User: The target is the PDZ domain of human PDZ and LIM domain protein 3: MPQTVILPGPAPWGFRLSGGIDFNQPLVITRITPGSKAAAANLCPGDVILAIDGFGTESMTHADAQDRIKAAAHQLCLKIDRGE

The starting nanobody, numbered sequentially, is: QVQLQESGGGLVQAGGSLRLSCAASGSTSSINAMGWYRQAPGKEREFVAGITSDGRTYYADSVKGRFTISRDNAKNTVYLQMNSLKPEDTAVYYCAVSLFSLSGRRLFRSRFMKYWGQGTQVTVSS

Structure prediction before any mutation:
């Protein structure tokens, strides 16, 4: 079941991504910086980002996703799919 | 672009069998997984069975032991052998494929399926 995770602004958020439509792969969190807002919000490596601030990621390139994440100011809202 | 053609649906009496086929055409070299889903009237579409490019198979609990997914060794075609059919199996059956390299059963969540067939009706009478 998808989960919504909200990180309070401002950046930095403290996670790294792989993927995007340009790689024909989902956007996946690959690393969580210890002590970061991402860590405090319980984001985990392997989480798939389904939406960034309400915009679905299915058509986003890697750069598109990075740009939207960098543009978030007061908060960053992520919809994620987490494997179990 | 991938196009999917289902076949093999129809009307069958309870206890009977059907074999569904799904042939993929187009840009098929990137297909990592193929799966079967079904939707009965008034219900949400649900996963039935899936097979990955490395040959692992997954089944919904409701069909395990009765349905078998297999793939042609030339790939791009999957089959669903449906045995011991029940009226509850009545639905439109859809084939779908994913290009994602996610691992395990999560790959068959419908949000990760990119291309879908038109569906084939299976009706099981009592």
């Amino acid at each position: 079941m998808p989960q919504t995770v909200i990180l309070p602004g401002p950046a930095p958020w403290g996670f790294r991504l792989s993927g995007g439509i340009d790689f024909n792969q989902p956007l996946v969190i690959t690393r969580i910086t210890p002590g970061s807002k991402a860590a405090a919000a319980n984001l985990c490596p392997g989480d798939v980002i389904l939406a960034i601030d309400g915009f679905g990621t299915e058509s986003m390139t890697h750069a598109d996703a990075q740009d939207r994440i960098k543009a978030a100011a007061h908060q960053l809202c992520l919809k994620i799919d987490r494997g179990e | 672009q991938v196009q999917l053609q289902e076949s093999g649906g129809g009307l069958v009496q309870a206890g009977g069998s059907l074999r569904l086929s799904c042939a993929a055409s187009g840009s098929t070299s990137s297909i990592n997984a193929m799966g079967w889903y079904r939707q009965a009237p008034g219900k949400e579409r649900e996963f039935v069975a899936g097979i990955t490019s490395d040959g692992r198979t997954y089944y919904a609990d409701s069909v395990k032991g009765r349905f078998t997914i297999s793939r042609d060794n030339a790939k791009n075609t999957v089959y669903l052998q449906m045995n011991s059919l029940k009226p509850e199996d009545t639905a439109v059956y859809y084939c779908a494929v994913s290009l994602f390299s996610l691992s395990g059963r999560r790959l068959f969540r419908s949000r990760f399926m990119k291309y879908w067939g038109q569906g084939t009706q299976v009706t099981v009478s009592s």

All structures and binding verdicts here come from computation, not measurement.

Characterise the effect on binding of editing the binder's phenylalanine 112 to valine.

Advisor: Unfavourable: predicted binding suffers greatly. In the baseline, this CDR3 ring rests against the target's Val48 and Asp81. With valine, no reliable complex emerges, perhaps because the shorter side chain cannot fill that space.

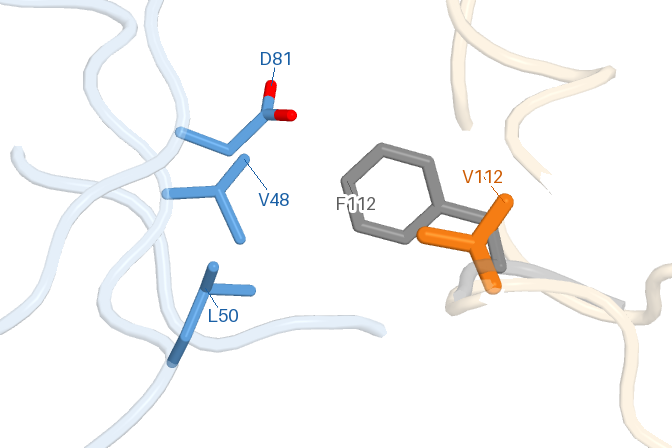
Phenylalanine 112 (gray) to valine (orange), overlaid on the baseline pose, with target Val48, Leu50 and Asp81 in blue. Only one of the repeated predictions is pictured each time, with dashes for its possible hydrogen bonds; only those that persist from model to model count as bonds in the text.

User: Choose one label for arginine 109 to glycine with lysine 114 to histidine: beneficial, detrimental, or neutral.

Advisor: Detrimental, with plainly weaker predicted binding. Arg109 forms a salt bridge with target Asp81 and a hydrogen bond to Arg82's backbone; glycine keeps neither. The binder shifts, and His114 meets target Ile21 and Glu58, whereas lysine only grazes Asn24. These new contacts apparently fail to compensate.

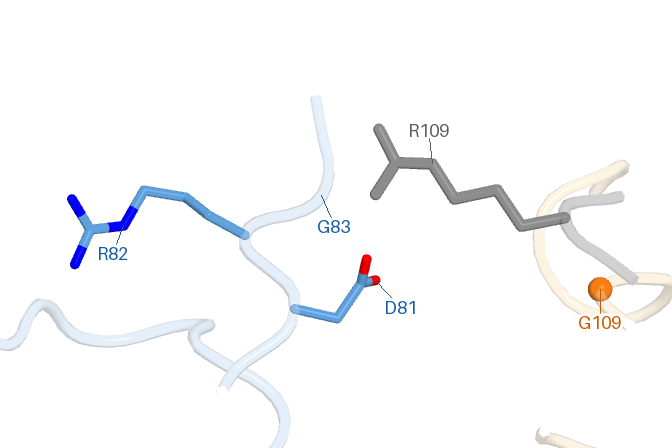
Arginine 109 to glycine, near target Asp81, Arg82 and Gly83.

User: Indicate whether leucine 102 to phenylalanine with arginine 106 to isoleucine raises, lowers, or preserves binding.

Advisor: It lowers predicted binding sharply. Leu102 touches target Pro26, while Arg106 pairs with Asp81's charge and hydrogen-bonds to the backbones of Gly46 and Asp81. Isoleucine's side chain can do neither. The candidate has no dependable pose, and either edit could be responsible.

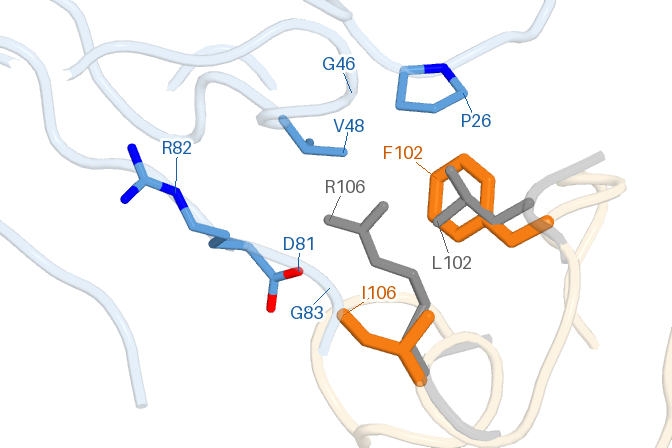
Leucine 102 to phenylalanine and arginine 106 to isoleucine, overlaid on the baseline pose near target Pro26, Gly46 and Asp81.

User: Does arginine 106 to phenylalanine with phenylalanine 112 to glycine help or hurt?

Advisor: It hurts badly in the prediction, leaving the binder's placement uncertain. The pair removes both Arg106's salt bridge to target Asp81 and the ring covering Val48, so the blame cannot be divided.

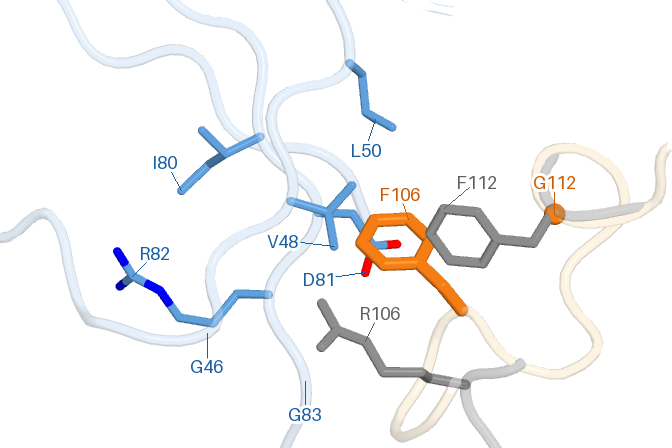
Arginine 106 to phenylalanine and phenylalanine 112 to glycine, overlaid on the baseline pose near target Val48 and Asp81.

User: Characterise the effect of serine 101 to asparagine with serine 103 to proline.

Advisor: Favourable: predicted binding clearly improves, and this candidate becomes the baseline. Asn101 keeps the backbone hydrogen bond to target Gln25 but loses serine's additional one, and neither residue at 103 makes steady contact. The contacts don't explain the gain; proline might stiffen CDR3, but the edits are not separated here.

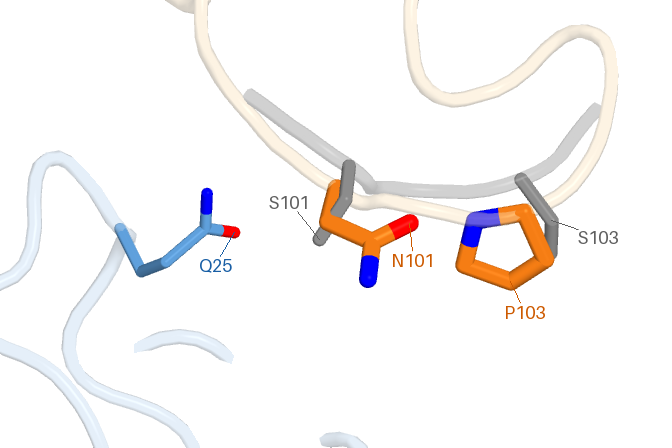
Serine 101 to asparagine and serine 103 to proline, with target Gln25.

User: Which label fits arginine 106 to threonine?

Advisor: Detrimental: expected binding falls steeply, with no credible pose. This edit alone shows that Arg106 matters. Threonine is polar but uncharged, and probably too short to bridge target Gly46 and Asp81 or lie against Arg82 and Gly83.

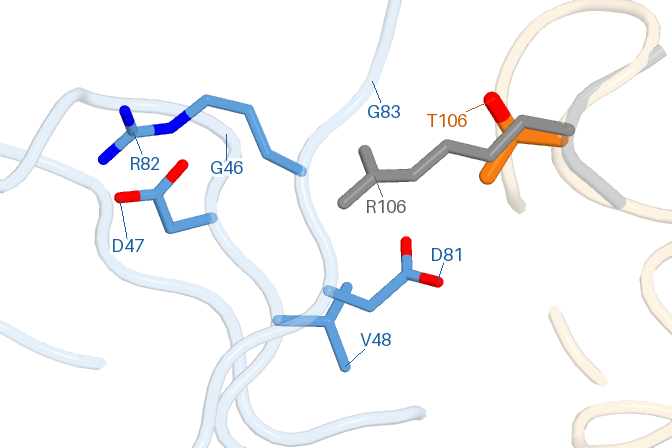
Arginine 106 to threonine, overlaid on the baseline pose near target Gly46, Asp81, Arg82 and Gly83.

User: Does arginine 106 to alanine with arginine 109 to threonine raise, lower, or preserve binding?

Advisor: It lowers modelled binding greatly. Both arginines offer positive charge to target Asp81 and hydrogen bonds to the nearby backbone. Short, neutral replacements presumably leave that patch unsatisfied, and no convincing complex forms.

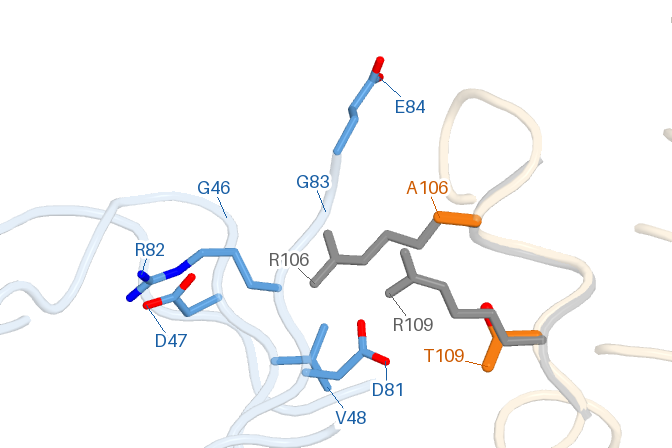
Arginine 106 to alanine and arginine 109 to threonine, overlaid on the baseline pose near target Asp81 and Arg82.

User: Does arginine 109 to histidine with arginine 111 to valine help or hurt?

Advisor: It hurts predicted binding severely, and the pose is unresolved. Like Arg109, Arg111 forms a salt bridge with target Asp81, and it also leans on Pro2 and Leu50. Valine and mostly neutral histidine probably cannot replace those charges.

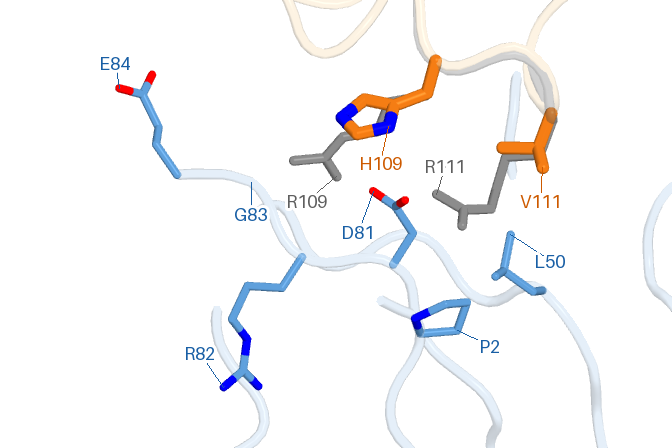
Arginine 109 to histidine and arginine 111 to valine, overlaid on the baseline pose near target Pro2, Leu50 and Asp81.

User: Characterise phenylalanine 100 to threonine with asparagine 101 to lysine.

Advisor: Unfavourable: computed binding suffers heavily, without a trustworthy pose. Phe100 lies along the target's loop of Asn24, Gln25 and Pro26, where Asn101 bonds to Gln25. Losing the broad ring or adding a long, charged side chain could each disturb that fit.

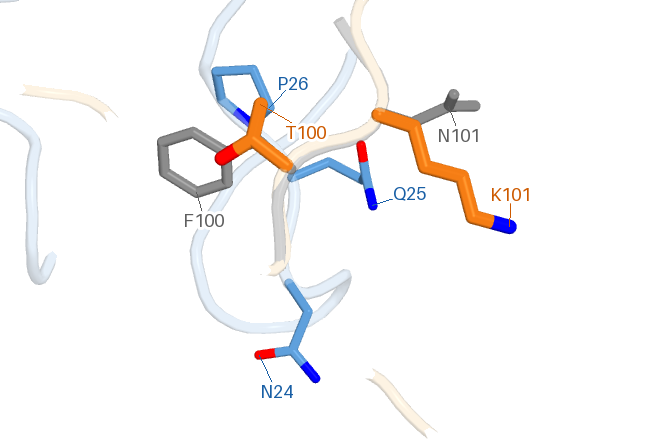
Phenylalanine 100 to threonine and asparagine 101 to lysine, overlaid on the baseline pose near target Asn24, Gln25 and Pro26.

User: Choose a label for arginine 111 to histidine.

Advisor: Neutral: predicted binding is about the same, and the baseline stays. Histidine still touches target Pro2 and Leu50, and trades the Asp81 salt bridge for a hydrogen bond. Although binder Asn101 loses its bond to target Gln25, a polar partner for Asp81 seems sufficient at 111.

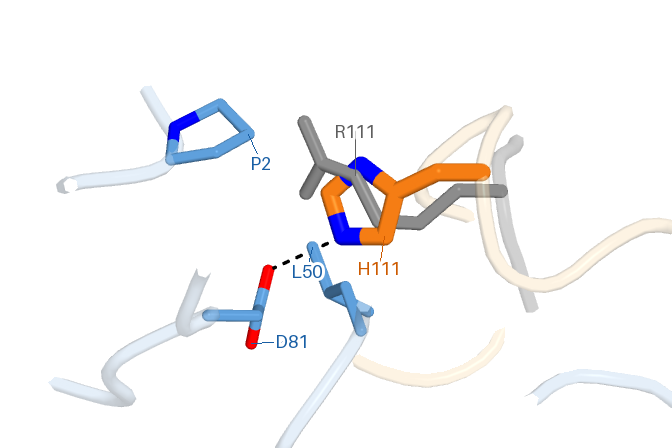
Arginine 111 to histidine, with target Pro2, Leu50 and Asp81.

User: Indicate whether arginine 109 to tyrosine raises, lowers, or preserves binding.

Advisor: It lowers predicted binding drastically, leaving no reliable arrangement. Tyrosine can donate a hydrogen bond, but its rigid, neutral ring seems a poor substitute for a flexible, charged side chain engaging both target Asp81 and Arg82's backbone.

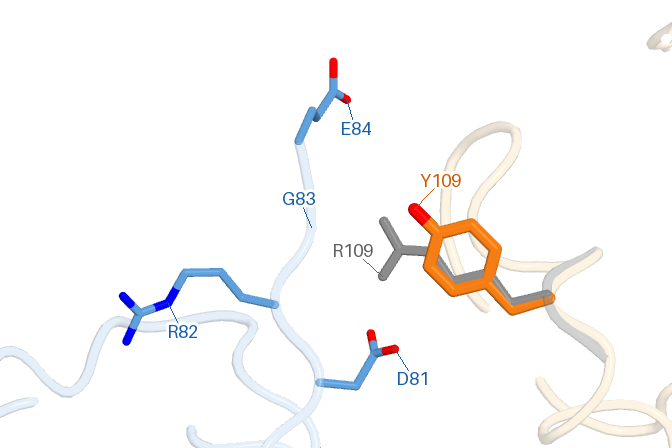
Arginine 109 to tyrosine, overlaid on the baseline pose near target Asp81 and Arg82.

User: Does leucine 99 to proline help or hurt?

Advisor: It clearly helps predicted binding, and Pro99 joins the baseline. Like leucine, it touches target Asn24 and makes a backbone hydrogen bond to Gln25, while binder Lys114 gains a hydrogen bond to Asn24. Proline's constrained backbone may hold CDR3 in a suitable shape.

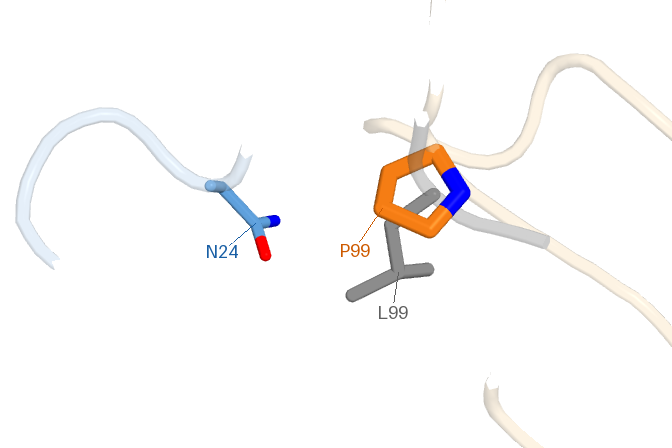
Leucine 99 to proline, beside target Asn24.

User: Characterise arginine 106 to tyrosine with arginine 111 to proline.

Advisor: Unfavourable: expected binding suffers greatly, and the binder finds no definite placement. Both positions give up their salt bridges to target Asp81, and proline may also distort the loop, though neither effect is isolated.

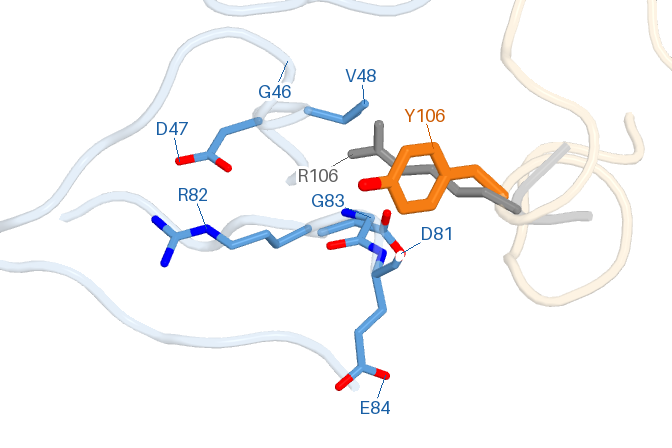
Arginine 106 to tyrosine, overlaid on the baseline pose near target Gly46, Asp81 and Arg82.

User: Which label fits proline 99 to leucine with asparagine 101 to serine?

Advisor: Detrimental, by a large predicted margin. Both restored residues only brush the target's loop, losing their backbone bonds to Gln25, and binder Phe100 and Lys114 let go of Asn24. Pro103, the only remaining edit, apparently cannot sustain the gains alone.

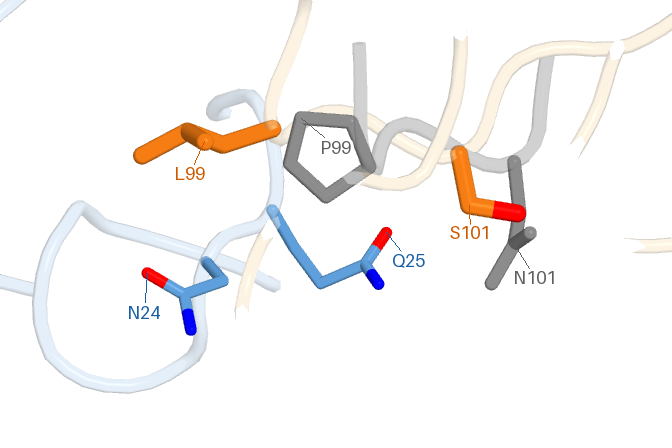
Proline 99 to leucine and asparagine 101 to serine, with target Asn24 and Gln25.

User: Does arginine 111 to leucine raise, lower, or preserve binding?

Advisor: It lowers computed binding substantially. Leucine scarcely reaches target Pro2, Leu50 or Asp81, the salt bridge disappears, and binder Arg106, Arg109 and Lys114 also lose contacts. Since histidine is tolerated, this position seems to need polar bonding alongside its packing.

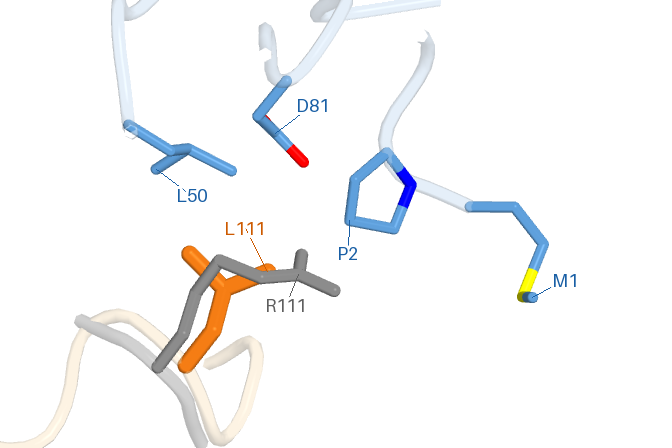
Arginine 111 to leucine, with target Pro2, Leu50 and Asp81.

User: Does asparagine 101 to proline with leucine 102 to glycine help or hurt?

Advisor: It hurts greatly in the prediction, with no well-defined complex. Asn101 holds target Gln25, and Leu102 nestles against Pro26 and Val48. Proline lacks a backbone hydrogen-bond donor and glycine removes the hydrophobic contact; either might unseat the loop.

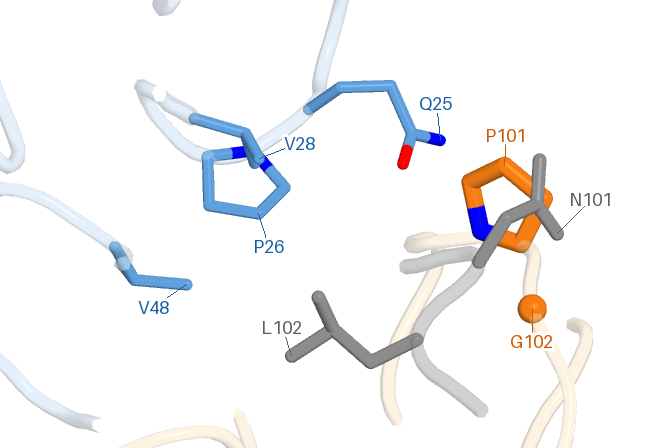
Asparagine 101 to proline and leucine 102 to glycine, overlaid on the baseline pose near target Gln25, Pro26 and Val48.

User: Which design is best overall, and what does this target want?

Advisor: The best carries Pro99, Asn101 and Pro103, and is predicted to bind far better than the start, with a confidently modelled interface: QVQLQESGGGLVQAGGSLRLSCAASGSTSSINAMGWYRQAPGKEREFVAGITSDGRTYYADSVKGRFTISRDNAKNTVYLQMNSLKPEDTAVYYCAVSPFNLPGRRLFRSRFMKYWGQGTQVTVSS

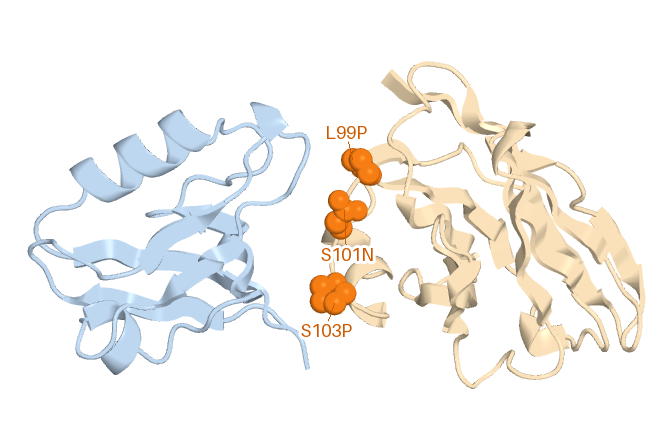
The final complex, with the target pale blue, the binder pale orange and the edited side chains as orange spheres.

The predictions favour a CDR3 that surrounds target Asp81 with polar partners: arginine at binder positions 106 and 109, also bonding to the target's backbone, and arginine or histidine at 111. They favour a large hydrophobic side chain at 112, such as phenylalanine, over target Val48.

Along the target's loop from Asn24 to Pro26, they favour binder Pro99 and Asn101, accompanied by Pro103, with Lys114 reaching Asn24. Phe100 and Leu102 supply nonpolar contact there, although neither is edited alone.

They disfavour neutral replacements at 106 or 109, purely hydrophobic residues at 111, and a smaller side chain at 112.